Q: The target is the HTH-type transcriptional repressor SmtB from Clostridia: MNQDDLAVKIFKALGHPVRFKIMKFLCNGPKCVCKLNEEFEYSQANLSQHLRILKDAGLVKNEKVGLEVHYRLYNDNVKNIVDNVEKYVLDYVNNIKETGLV

The starting binder is a nanobody, numbered sequentially along its chain: EVQLVESGGGLVQPGGSLRLSCAASGFSVRLNLMSWVRQAPGKGLEWIGRIYFTGTIKYNPSLKSLVTISRDNSKNTLYLQMNSLRAEDTATYYCATLQFDEDTEEVEIYWGQGTTVTVSS

A model of the two together, with the target as the first chain:
């Protein structure tokens, strides 16, 4: 798998509404699976599959804290990717609305 | 329903400090970009700063030394701390966010009604 294939894998992992929302939650710190389940109206199996996709793409990691499994962003570089997407979304909206005020 | 309600405005003496609040409902402040904007009497809108859902904050360079943006995610509230206030800081202060609007099927800017700050002796 070359470097472009790895980059495409990352974008494919982010290119889902549920997975992007998970990334947004994790930008504010680690979350246990229980807290993620409370925020999403999906079965635990569906949430587990999304988390596996994100983990396999190197975007999140998990750790055991007591009897719970917690997820977090893999590192600050991943947070910067999400941050830059948010910044570009703002730029996109400002261009369409012909405003720079948000 | 998305709603933004600013509060904390009022009369303050030059050199004083004031903290404005923006109570949000219908969406989570934690998951959304939030901005502060002001409009002085007879002037256009001036962007103050924003906090991204990641927690990154960006300020208007001309105001950076005078303001601090923060949020309390448990209260779903955005704050603007203003210090060393001057007469030219007299304005109506608004918070804003981006939300998908089901009627227009586009991302729209939602504004509060504003809170008025008057800096005067």
């Amino acid at each position: 798998m070359n470097q472009d294939d790895l980059a495409v894998k990352i974008f494919k992992a982010l290119g889902h509404p549920v997975r992007f929302k998970i990334m947004k939650f994790l930008c504010n710190g680690p979350k246990c699976v229980c807290k993620l389940n409370e925020e999403f109206e999906y079965s635990q199996a569906n949430l587990s599959q999304h988390l596996r996709i994100l983990k396999d793409a190197g975007l999140v990691k998990n750790e055991k804290v007591g009897l719970e499994v917690h997820y977090r962003l893999y590192n600050d570089n991943v947070k910067n990717i999400v941050d830059n997407v948010e910044k570009y979304v703002l730029d996109y909206v400002n261009n369409i609305k012909e405003t720079g005020l948000v | 329903e998305v709603q933004l309600v600013e509060s904390g405005g009022g009369l303050v003496q030059p050199g004083g400090s004031l903290r404005l609040s923006c109570a949000a409902s219908g969406f989570s402040v934690r998951l959304n970009l939030m901005s502060w904007v002001r409009q002085a009497p007879g002037k256009g809108l001036e962007w103050i700063g924003r906090i991204y859902f990641t927690g990154t904050i960006k300020y208007n360079p001309s105001l950076k030394s005078l303001v601090t943006i923060s949020r309390d995610n448990s209260k779903n509230t955005l704050y603007l701390q203003m210090n060393s206030l001057r007469a030219e800081d007299t304005a109506t202060y608004y918070c804003a966010t981006l939300q998908f609007d089901e009627d227009t099927e586009e991302v729209e800017i939602y504004w509060g009604q504003g809170t008025t700050v008057t800096v005067s002796s």

Where do they meet?

A: The site spans helical target residues from K21 to E39 and from K79 to K97, plus the tail ending in L101 and V102. The binder's CDR1 lies by target K24 and F25, CDR2 by the acidic D83 and E86, and CDR3 by V93 and K97. However plausible they seem, all structures and binding effects here are computed, not measured.

Q: What's the binding outcome of V107L with I109V?

A: A large predicted reduction from the start. Binder V107 rests against target V93, and binder I109 against target V102. Both changes keep the side chains hydrophobic, so shape may matter, but the mutant cannot be placed reliably enough to tell.

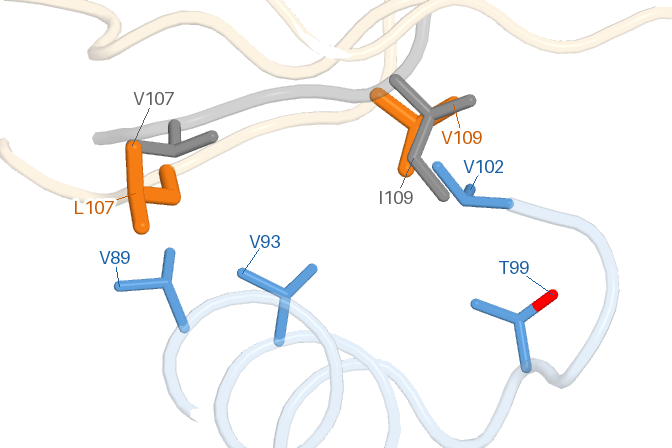
V107L and I109V near target V93 and V102, with old side chains gray, new ones orange and target residues blue. These views use one predicted model apiece and draw its polar contacts as dashes; the text follows the consensus of the predictions, so the two can differ.

Q: Would ordering L33W with T54R give me a better binder than I have now?

A: No, a worse one is predicted. Binder L33 touches target L90, while binder T54 sits against target C27 and V82 and hydrogen-bonds to D83. The much larger replacements may crowd these spots, though the mutant's pose is uncertain.

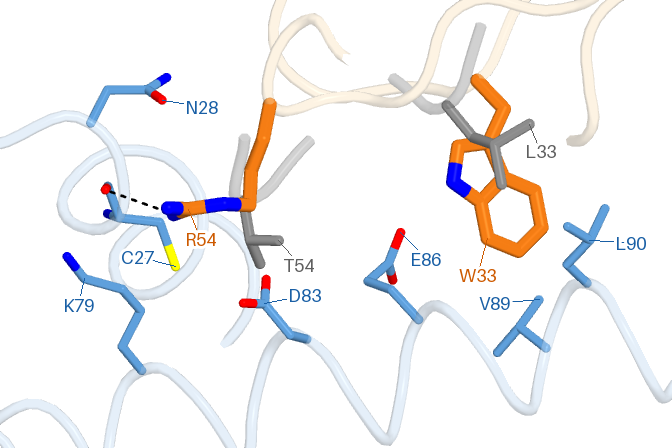
T54R and L33W near target C27, D83 and L90.

Q: Does F53A with V107I give the target a stronger partner than the running best?

A: Yes, a stronger predicted partner, which becomes the running best. Alanine gives up the ring's contacts with target F20 and V82 but keeps K24 and a backbone hydrogen bond to E86. Binder I107 still meets target V93 and adds a backbone hydrogen bond to K97. Either change could be responsible.

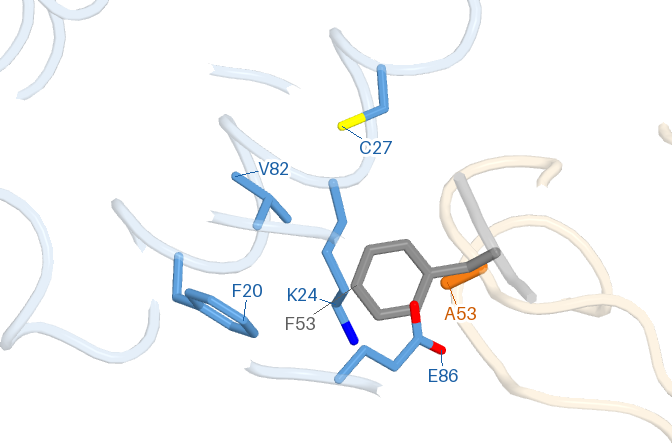
F53A near target F20, K24, V82 and E86.

Q: What do R30L and A53R do to binding?

A: A large reduction is predicted. Binder position 30 leaves target F25 and only grazes N28. Binder R53 forms salt bridges with target D83 and E86, but its neighbor Y52 loses target E86 and K87. That disruption may outweigh the favorable charge pairing.

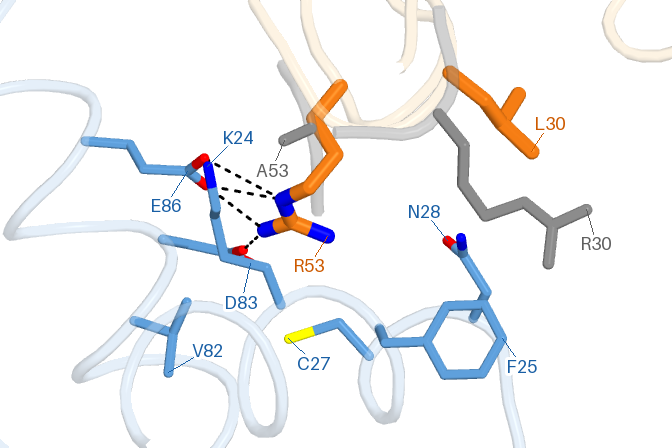
A53R and R30L near target F25, N28, D83 and E86.

Q: Would T54S with I107V get me a better binder?

A: Yes, a better one is predicted, and both changes carry forward. Serine, a methyl group smaller, lets go of target V82 but keeps the C27 contact and the hydrogen bond to D83. Binder position 107 returns to valine, still against target V93. A small hydroxyl side chain may be all that binder position 54 needs.

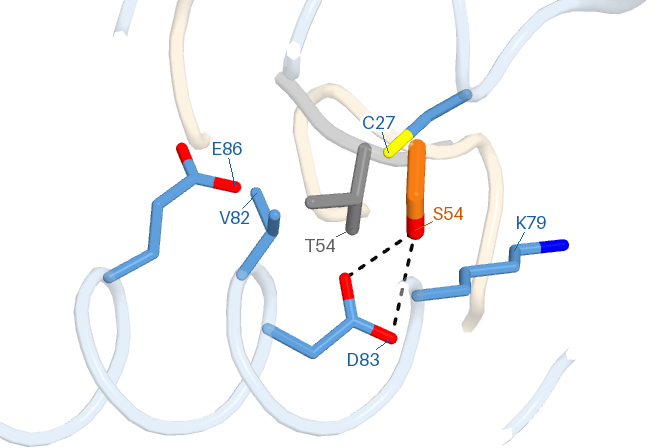
T54S near target C27, K79, V82 and D83.

Q: Do R30G and K58E make a stronger partner than the running best?

A: Yes, a stronger one as modelled, and this is the new running best. Glycine gives up the contact with target F25. Binder K58 has no steady partner, whereas E58 forms a salt bridge with target K87. Reversing the charge near that lysine plausibly helps, though the glycine may contribute too.

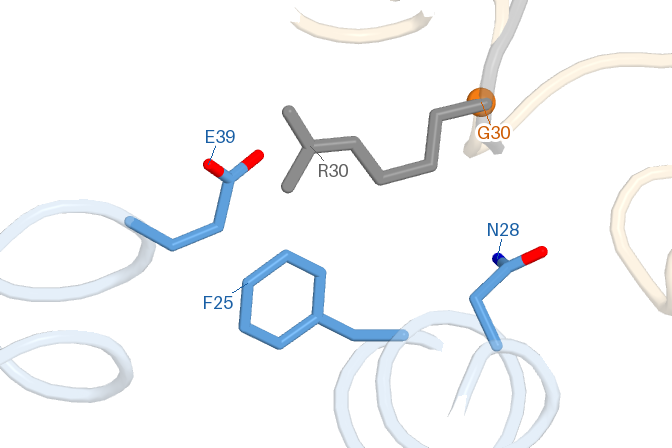
R30G near target F25, N28 and E39.

Q: What's the outcome of A53F with D103E?

A: A predicted reduction in binding. The restored ring regains target F20 and V82, while binder T56 loses its packing against target D83. Binder position 103 has no lasting contact either way, so the ring is the likelier cause, despite touching more of the target.

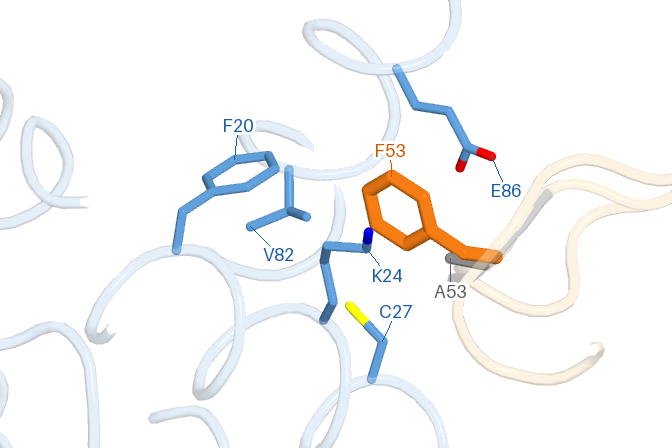
A53F near target F20, K24, V82 and E86.

Q: Would ordering R50F with Y52K improve on my binder?

A: No, it is expected to be far worse. Binder F50 still touches target L90 but cannot replace arginine's hydrogen bond to the V102 backbone. Binder K52 reaches target D83 and E86, yet loses the ring's contacts with K87 and L90. Binder S35 and L45 also release the target's tail.

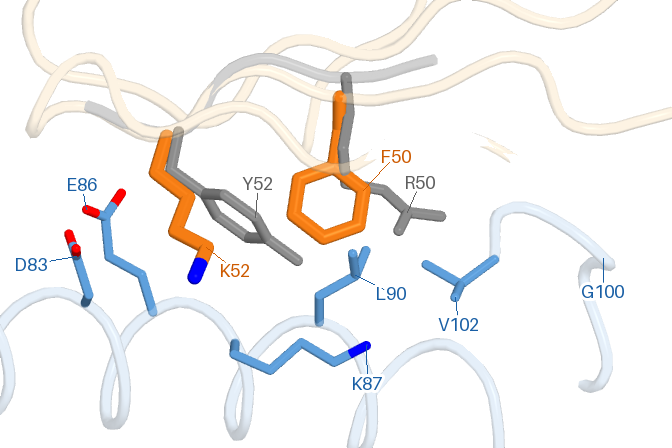
Y52K and R50F near target E86, K87, L90 and V102.

Q: Does the target get a stronger partner from A53Q with L98I?

A: No, a much weaker one is predicted. Binder Q53 lacks alanine's backbone hydrogen bonds to target N28 and E86, perhaps because the longer side chain shifts the loop. Binder I98, branched closer to the backbone than leucine, keeps target V93 but loses V102.

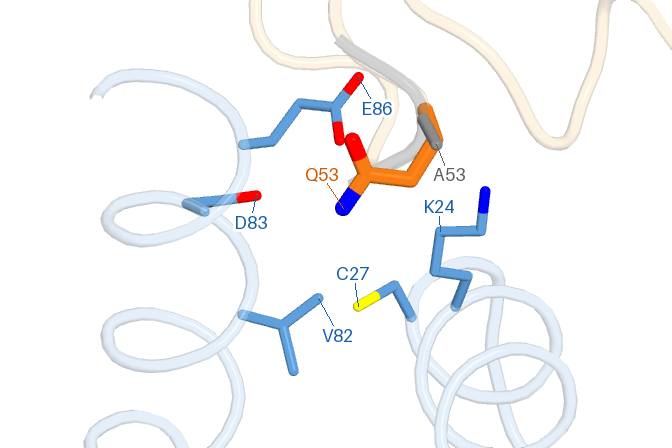
A53Q near target K24, D83 and E86.

Q: How does binding respond to R50M with A53R?

A: With a large predicted drop. Methionine cannot supply arginine's hydrogen bond to target V102, and binder R53 adds bulk where alanine sits close to target K24 and E86. These are inferences from the old contacts, since no dependable pose emerges.

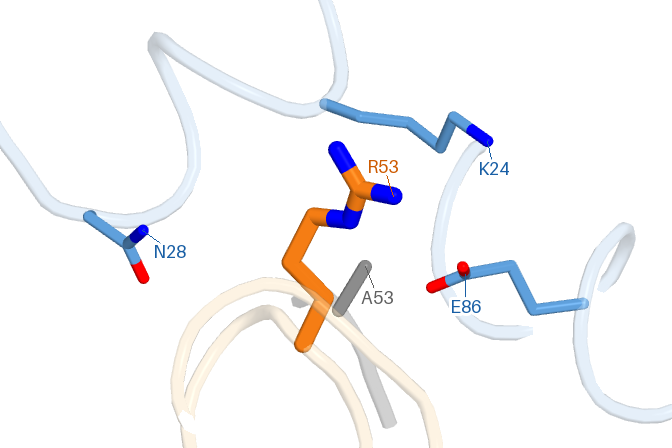
A53R near target K24, N28 and E86.

Q: Would I have a better binder with S35D and A53L?

A: No, a far worse one by prediction. Binder S35 hydrogen-bonds to the backbone of target V102, where a negative charge may be unwelcome, and leucine again enlarges binder position 53. The mutant's placement is too uncertain to show new contacts.

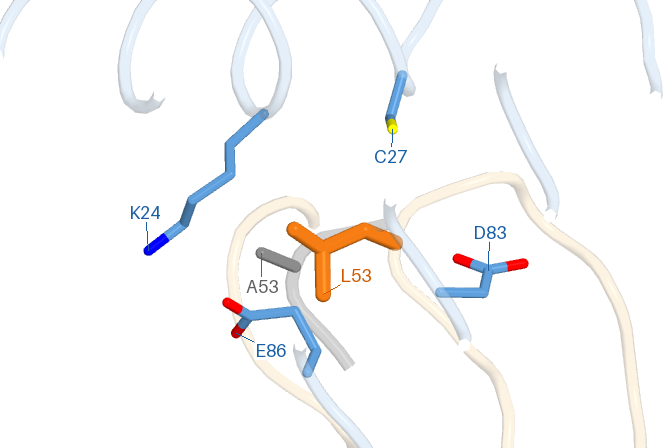
A53L near target K24, C27 and E86.

Q: Is the mutant with Y52R and E106L a stronger partner than the running best?

A: No, it is computed to be much weaker. Binder R52 keeps tyrosine's partners and adds a salt bridge to target D83. However, leucine removes the bridge from binder E106 to target K97, and binder S35 loses target V102. Either change could carry the cost.

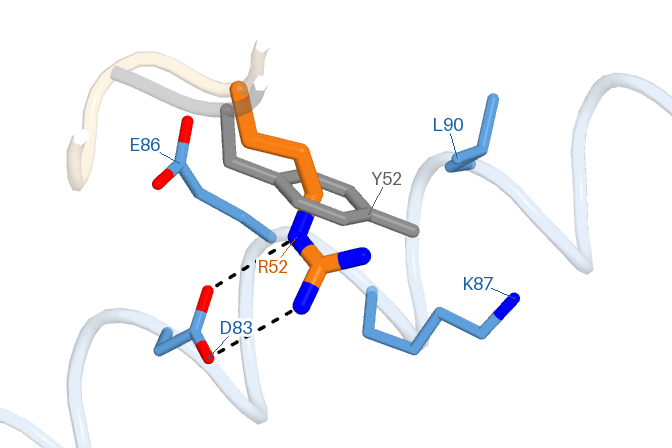
Y52R near target D83, E86, K87 and L90.

Q: What's the binding outcome of Y52F with F100Y?

A: No meaningful shift is predicted, so the running best stays. Binder F52 lies against target E86, K87 and L90 just as tyrosine does, suggesting that the hydroxyl is dispensable. Neither residue at binder position 100 steadily engages the target.

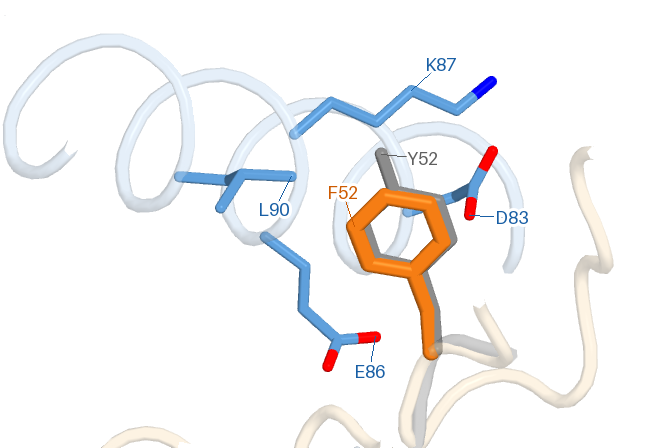
Y52F near target E86, K87 and L90.

Q: Would ordering A53V with I109L give me a better binder?

A: No, a far worse one is expected. Binder V53 preserves alanine's backbone hydrogen bonds, but binder L109 only brushes the target's tail, where isoleucine rests against V102. Binder L33 and Y52 also lose target L90, so modest differences in shape may unsettle the wider interface.

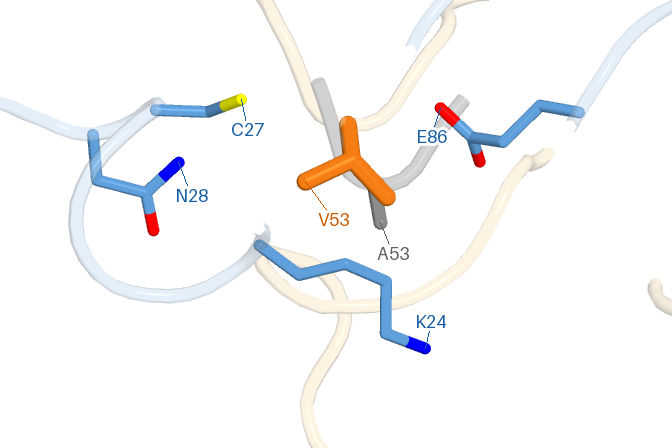
A53V near target K24, N28 and E86.

Q: Do S28N and R50S give the target a stronger partner?

A: No, a much weaker one as modelled. Binder N28 gains a hydrogen bond to target E39. The short binder S50 bonds to the backbone of target L101 but loses L90 and V102, while binder S35 and L45 come off the tail. Arginine's reach may help hold this region together.

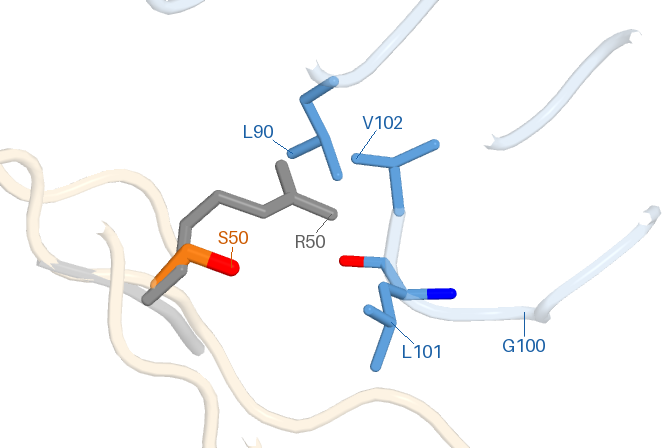
R50S near target L90, L101 and V102.

Q: What happens to binding with L31W and S54W?

A: A large reduction is predicted. Binder W31 keeps target K24 and F25 and adds K21, E39 and F40. Binder W54 still hydrogen-bonds to target D83, but binder positions 53 and 54 both lose their backbone bonds to target E86. The big rings may push CDR2 out of place.

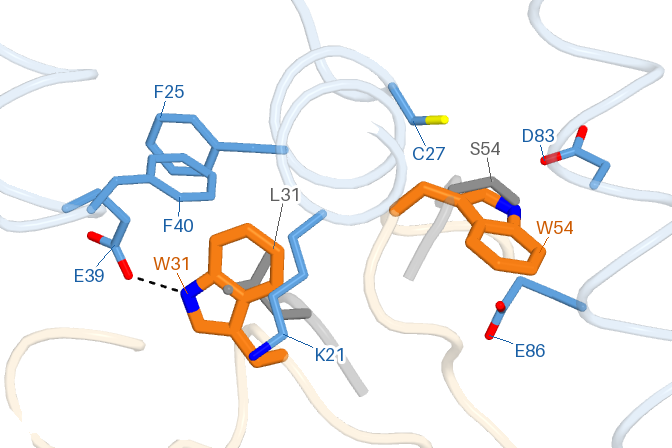
S54W and L31W near target F25, E39, D83 and E86.

Q: Would Y52W with T56A be a better binder than I have now?

A: No, a worse one is predicted. Tryptophan retains tyrosine's contacts with target E86, K87 and L90, but alanine lacks the hydroxyl that bonds binder T56 to target D83. Binder A53 and S54 also lose their backbone bonds to target E86. Both the missing hydroxyl and the larger ring could contribute.

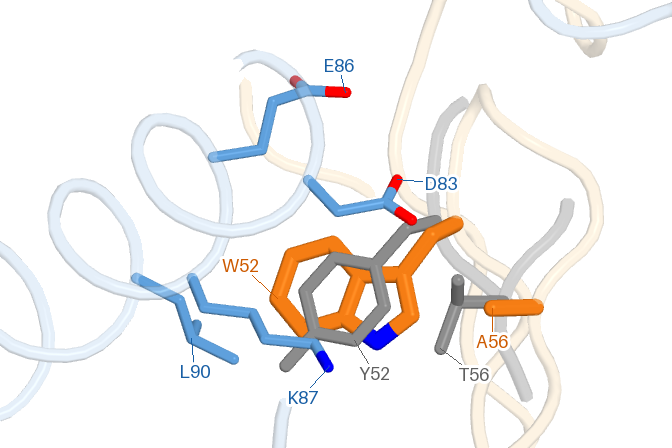
Y52W and T56A near target D83, E86, K87 and L90.

Q: Which design ranks best overall?

A: The one carrying R30G, F53A, T54S and K58E, with a confidently modelled interface and far better predicted binding than the start: EVQLVESGGGLVQPGGSLRLSCAASGFSVGLNLMSWVRQAPGKGLEWIGRIYASGTIEYNPSLKSLVTISRDNSKNTLYLQMNSLRAEDTATYYCATLQFDEDTEEVEIYWGQGTTVTVSS

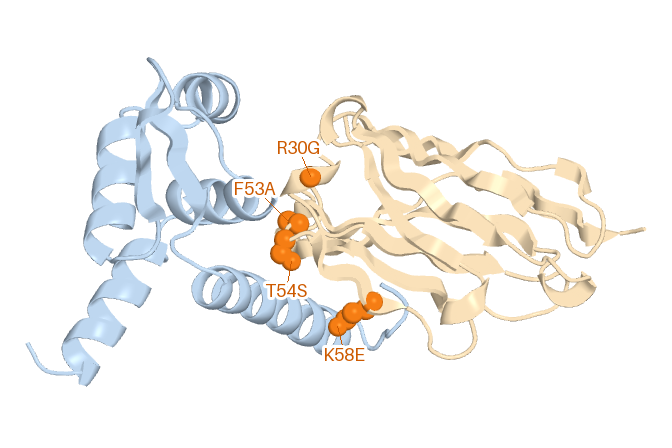
The final complex, with the target pale blue, the binder pale orange and side chains that differ from the start as orange spheres.

Q: What does this target want from a binder?

A: The changes come in pairs, so preferences at single positions are inferred. The predictions favor a compact CDR2, with alanine at 53, small hydroxyl side chains at 54 and 56 facing target D83, and tyrosine or phenylalanine at 52. They also favor acidic residues opposite target lysines: binder E58 at K87, and binder E106 and E108 at K97.

The best design holds the target's tail through hydrogen bonds from binder S35 and R50 and hydrophobic contacts from binder L45, W47, L98 and I109. Binder L31, L33 and V107 cover target F25, L90 and V93, respectively.

In the binder, the predictions argue against enlarging 53 or 54, placing a positive charge at 52, or replacing R50 or I109. Extra contacts appear to be of little use when they displace those holding CDR2 and the target's tail in place.